The target was the transcriptional antiterminator Rof from Pleurocapsales.

Target sequence: MSNYTPVSCELYDHLEAIATLKQECSLTYKQENGQWAKARGKIVDVYAADGADWCKLSDDTVIRLDQIEDFESN

Starting antibody Fv, numbered sequentially along each chain: VH: QVQLVESGGGSVQPGRSLRLSCEASGFTFSDSGMHWVRQPPGKGLEWVSSIFGYGDRTAYADSVKGRFTISRDNARNSLYLQMNSLRLEDTAFYYCAKSKGEYSRYASGFGYWGQGTLVTVSS VL: QSVLTQPPSASGTPGQRVTISCSGSSSNFASALVYWYQQLPGTAPKLLIYRDDDRGSGVPDRFSGSRSGTSASLAISGLRSEDEADYYCAARFSGPDKPFVFGTGTKVTVL

All structures and binding effects here were predicted from computer models of the interface, and none was measured.

The first candidate was VL F93L, in CDR-L3, and all told it was predicted to bind no differently from the starting design. The substitution replaced an aromatic ring with a smaller, branched hydrocarbon. Neither version settled into a reliable position on Rof, so there were no contacts to compare, and the starting design remained the parent.

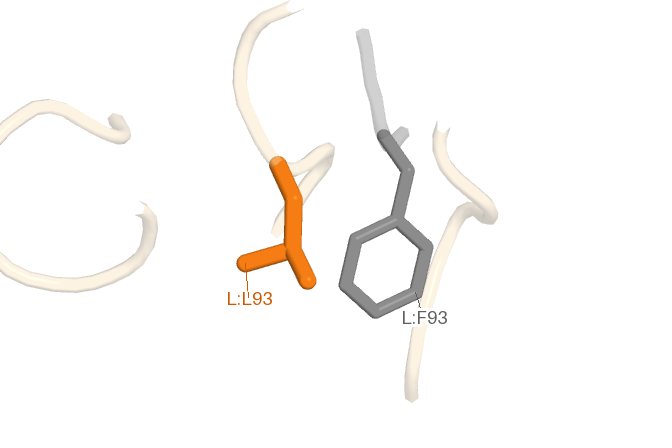
VL F93L is shown with no target residue near enough to draw; in the close-ups, old side chains are gray, new ones orange and target residues blue. Each close-up shows one of several predicted models, with close polar atoms joined by dashes; some don't hold up in repeat predictions, and the text doesn't count them.

VL Y50F/D53Y showed poorer predicted binding. It removed a hydroxyl from framework position 50 and replaced a CDR-L2 carboxylate with a bulky aromatic group. The docking was still uncertain, and the decline could not be assigned to either substitution. The pair was dropped.

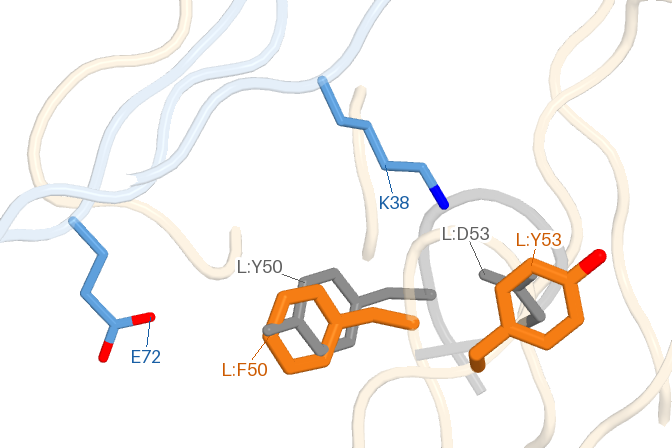
VL Y50F/D53Y is shown with target K38 and E72.

VH Y54W, in CDR-H2, was expected to come out level with the parent. Tryptophan offers a larger ring system than tyrosine, but the extra surface brought neither a computed benefit nor a dependable binding mode. The parent kept its tyrosine.

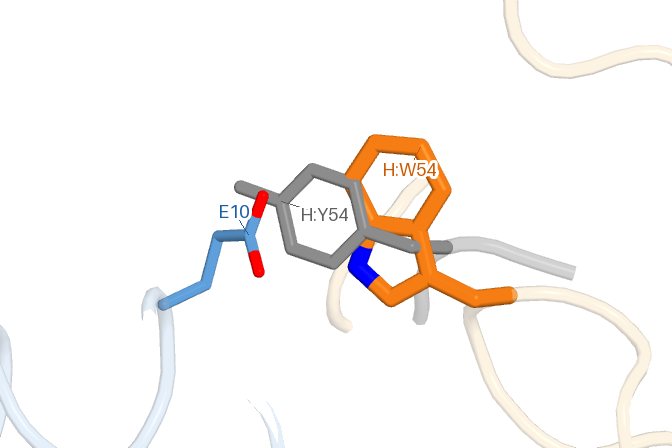
VH Y54W is shown with target E10.

For VH R105Y with VL Y50H, the predicted verdict was an equivalent binder. CDR-H3 lost a positive charge, and the VL framework took a smaller, more polar ring. With the complex still poorly defined, I could not tell whether both changes were neutral or one offset the other. Neither was carried forward.

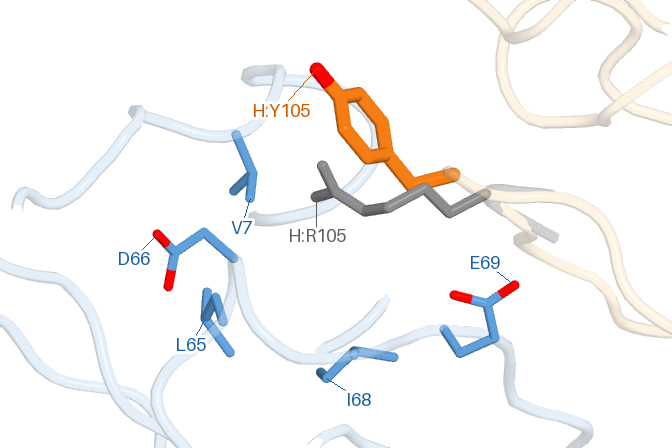
VH R105Y is shown with target V7, L65, D66, I68 and E69.

VH E102P was predicted to bind worse than the parent. Proline removes the acidic side chain, restricts the backbone and leaves no amide hydrogen to donate. Any of these could have mattered in CDR-H3, but there was no trustworthy pose to distinguish them. The glutamate stayed.

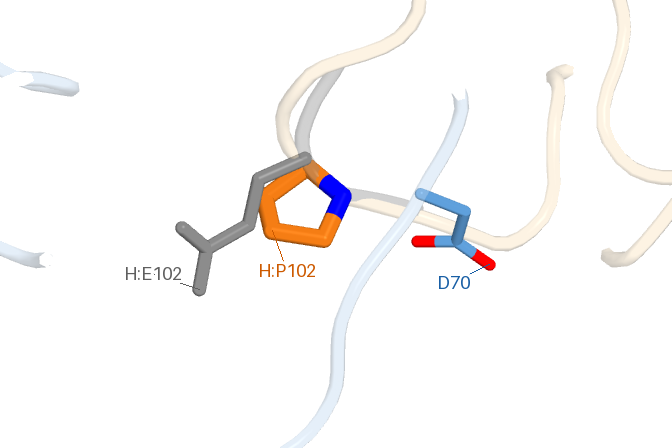
VH E102P is shown with target D70, with the old binder laid onto the new pose.

VL D54V was modelled as binding more weakly. It put a small hydrophobic side chain in place of a CDR-L2 aspartate. Since this was a single substitution, it suggested that the charge or polarity there was useful, although the uncertain docking identified no partner on Rof. It was set aside.

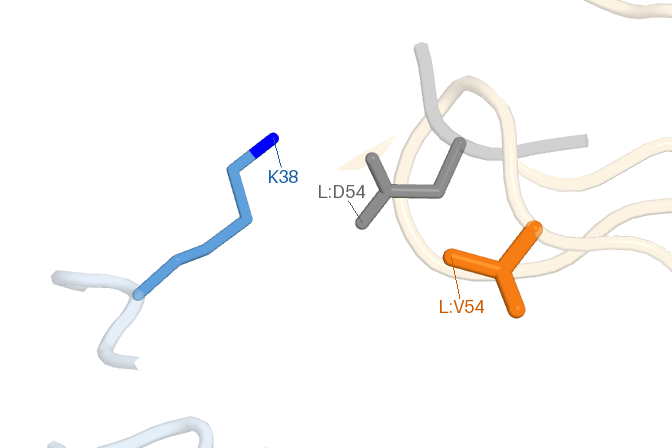
VL D54V is shown with target K38.

VH E102W showed poorer computed binding and was not kept. Unlike proline, tryptophan retains the backbone amide hydrogen, so losing that donor could not account for both results at this position. The shared loss of a flexible, polar side chain was a more plausible reason, though again no reliable contacts were available to confirm it.

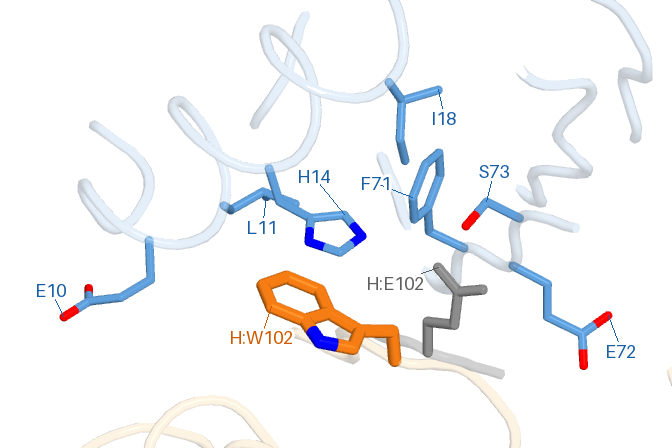
VH E102W is shown with target residues including L11, H14, F71, E72 and S73.

VH E102G/R105I was expected to fall behind the parent. It stripped two charges from CDR-H3, leaving no side chain at 102 and a branched hydrophobic one at 105. The binding mode remained unresolved, and this candidate alone could not separate the two effects. It was discarded.

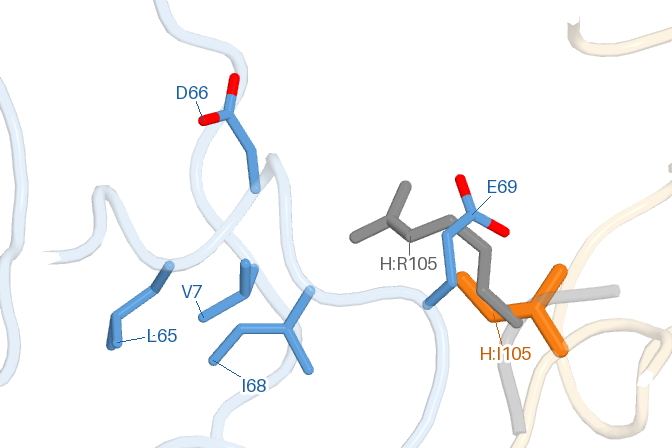
The R105I substitution of VH E102G/R105I is shown with target V7, L65, D66, I68 and E69.

VH E102Q/R105I was judged an equivalent binder in the predictions, so the parent was unchanged. It differed from the previous candidate only in having glutamine instead of glycine at 102. Glutamine keeps glutamate's length and can still hydrogen bond. Together with the proline and tryptophan results, this suggested that a polar side chain of that reach mattered more than the charge itself. That was an inference from the series, as this complex also had no settled pose.

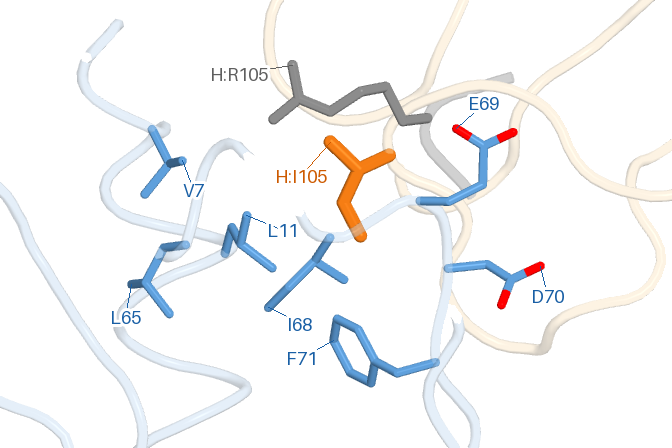
The R105I substitution of VH E102Q/R105I is shown with target residues including L11, I68, E69, D70 and F71.

VH G101T/Y103N was predicted to bind worse. Threonine would restrict a flexible point in CDR-H3, while asparagine would remove an aromatic surface two residues along. Either could have been costly, but the models gave no dependable contacts to decide between them. Both original residues were retained.

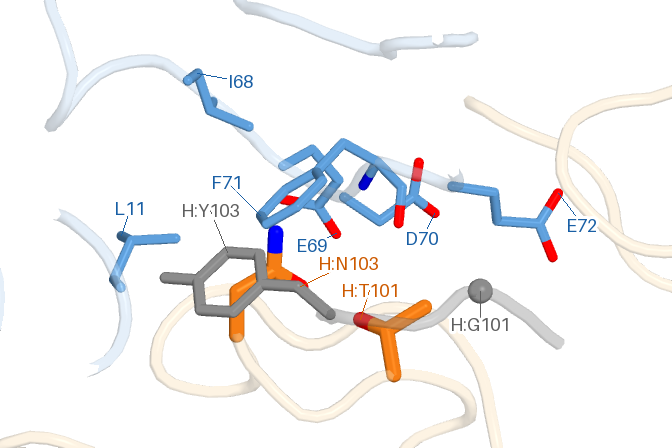
VH G101T/Y103N is shown with target residues including L11, I68, F71 and E72.

Overall, VH Y54W with VL S31D was computed to bind no differently from the parent. The tryptophan had already been about neutral alone, so the added negative charge in CDR-L1 appeared to contribute little. The docking stayed ambiguous, and the pair was not adopted.

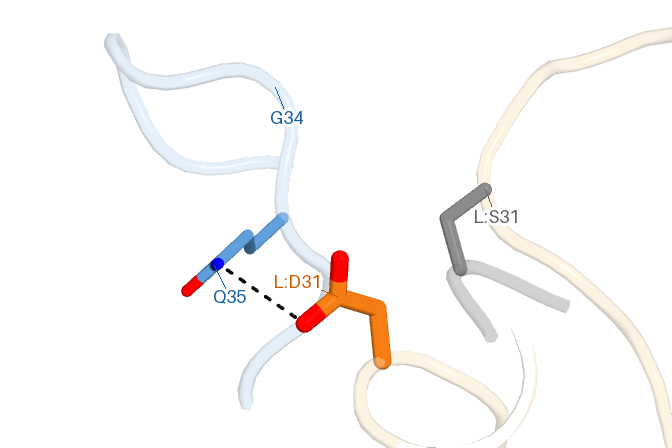
VL S31D is shown with target G34 and Q35.

VH D31N with VL P96F showed better predicted binding and became the new parent. Where the starting design had no reliable pose, contacts could now be read. VH N31, in CDR-H1, lightly brushed target E10 and H14, and VL F96, in CDR-L3, just reached target K30. Neutralizing the aspartate may have eased repulsion from E10, while replacing proline may have let CDR-L3 take a different shape. Such faint contacts did not explain the gain by themselves, and neither substitution was tried alone.

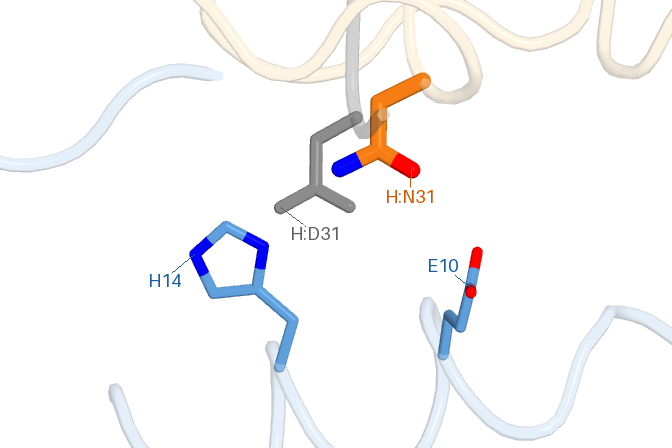
VH D31N is shown with target E10 and H14.

VH S108L, in CDR-H3, was expected to finish level with this new parent. The serine had packed against target E69 and D70, hydrogen bonded to D70, and used its backbone to bond to E69. Leucine, which has no hydroxyl, kept only the packing against D70. Elsewhere, VL R92 lost its packing on target W36 and its salt bridge to E69, and VL S94 lost its backbone hydrogen bond to target K30. The contacts did not explain why these losses carried no clear computed cost. The serine stayed.

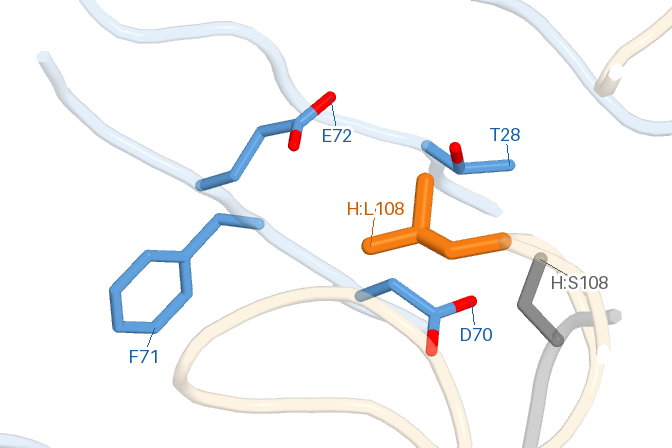
VH S108L is shown with target T28, D70, F71 and E72, with the old binder laid onto the new pose.

For VH G53S, in CDR-H2, the predicted verdict was an improved binder, and it was carried forward. Neither glycine nor serine made a steady contact with Rof. VH Y103 gained packing against target D70, while VH Y54 lost its packing on target S8 and VH S108 lost its hydrogen bond to D70. That exchange was no obvious improvement, so the effect was probably indirect, perhaps because serine limited the shapes available to the loop.

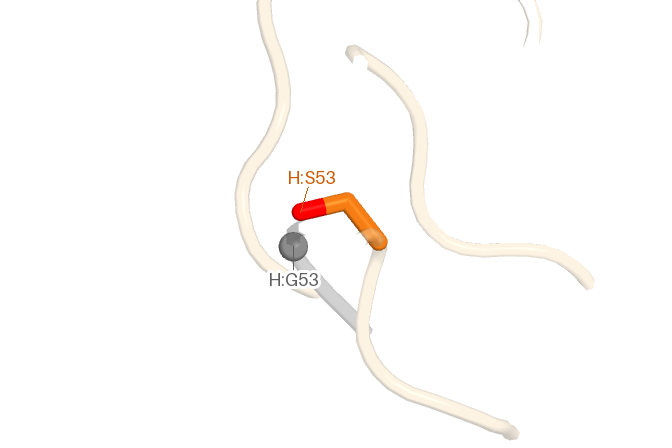
VH G53S is shown with no target residue near enough to draw.

VL F93I was predicted to bind worse than the parent and was dropped. Both side chains only grazed target W36, and VL R51 even gained a salt bridge to target D70, so the contacts did not account for the decline. Leucine had been tolerated here, although in the starting background. One possibility was that isoleucine, which branches right next to the backbone, suited CDR-L3 less well than phenylalanine or leucine.

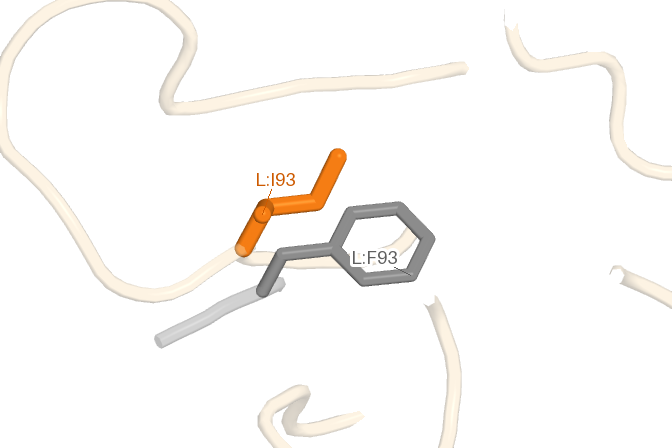
VL F93I is shown with no target residue near enough to draw.

VH A107G, in CDR-H3, was predicted to bind much more strongly and was kept. Alanine and glycine both made a backbone hydrogen bond to target E69, so the differences lay around them. VH R105 gained a hydrogen bond to the backbone of target I68, VH S104 began packing against D70, and VH Y54 recovered its packing on S8. Meanwhile, VH Y103 and S108 stopped packing against D70. Glycine lacks alanine's methyl group and permits more backbone angles, which may have let the loop lie more comfortably along the target strand that begins at E69.

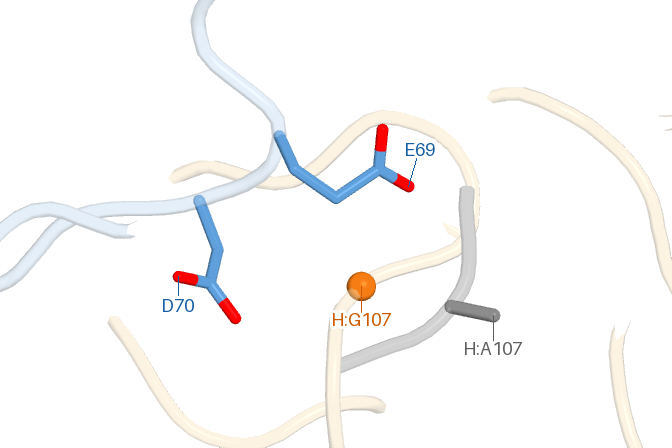
VH A107G is shown with target E69 and D70.

The best design overall combined VH D31N/G53S/A107G with VL P96F. Its predicted binding was far better than that of the starting design, and its modelled interface was well defined.

Final sequence: VH: QVQLVESGGGSVQPGRSLRLSCEASGFTFSNSGMHWVRQPPGKGLEWVSSIFSYGDRTAYADSVKGRFTISRDNARNSLYLQMNSLRLEDTAFYYCAKSKGEYSRYGSGFGYWGQGTLVTVSS VL: QSVLTQPPSASGTPGQRVTISCSGSSSNFASALVYWYQQLPGTAPKLLIYRDDDRGSGVPDRFSGSRSGTSASLAISGLRSEDEADYYCAARFSGFDKPFVFGTGTKVTVL

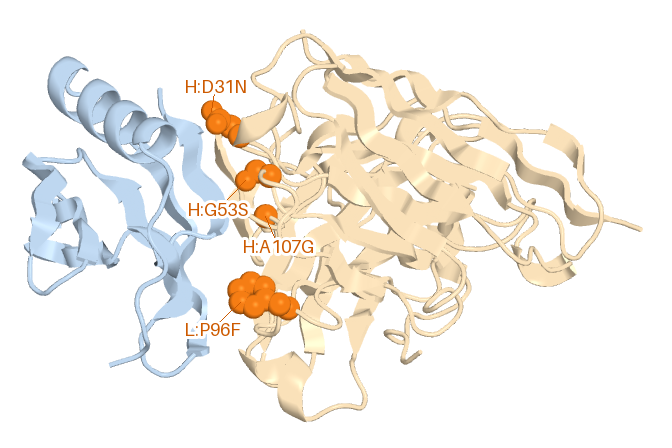
The whole final complex is shown with the target in pale blue, the binder in pale orange and the side chains that differ from the start as orange spheres.

For this target, the predictions favored a CDR-H3 that could lie along Rof's strand from E69 to S73. VH E102 and Y103 made backbone-to-backbone hydrogen bonds with target F71, and VH R105 did the same with E69, which also accepted bonds from the backbones of VH Y106 and G107. Glycine was strongly preferred to alanine at VH 107. Position 102 suited a long polar side chain, with glutamate bonding to target H14 and S73, while the aromatic VH Y103 covered the hydrophobic patch of target L11, I68 and F71. Positive charges met the strand's acidic residues, VH K100 pairing with E72 and both VH R105 and VL R92 with E69. VH S108 hydrogen bonded to target D70. However, candidates replacing R105 or S108 had held level in earlier backgrounds, so neither was shown to be essential.

On the neighboring strands, the models favored acidic VL D53 and D54 beside target K38, and side chains able to pack against target W36, supplied by VL L33 and R92. VL R51 hydrogen bonded to target S26 and T28, despite sitting near the like charges of K38 and R40, and the VL S94 backbone bonded to target K30. In CDR-H2, VH Y54 offered target S8 both packing and a hydrogen bond. Away from the main contacts, the predictions favored serine at VH 53 and the pairing of VH N31 with VL F96. They argued against proline, tryptophan or glycine at VH 102, valine at VL 54, isoleucine at VL 93, and the combinations VH G101T/Y103N and VL Y50F/D53Y.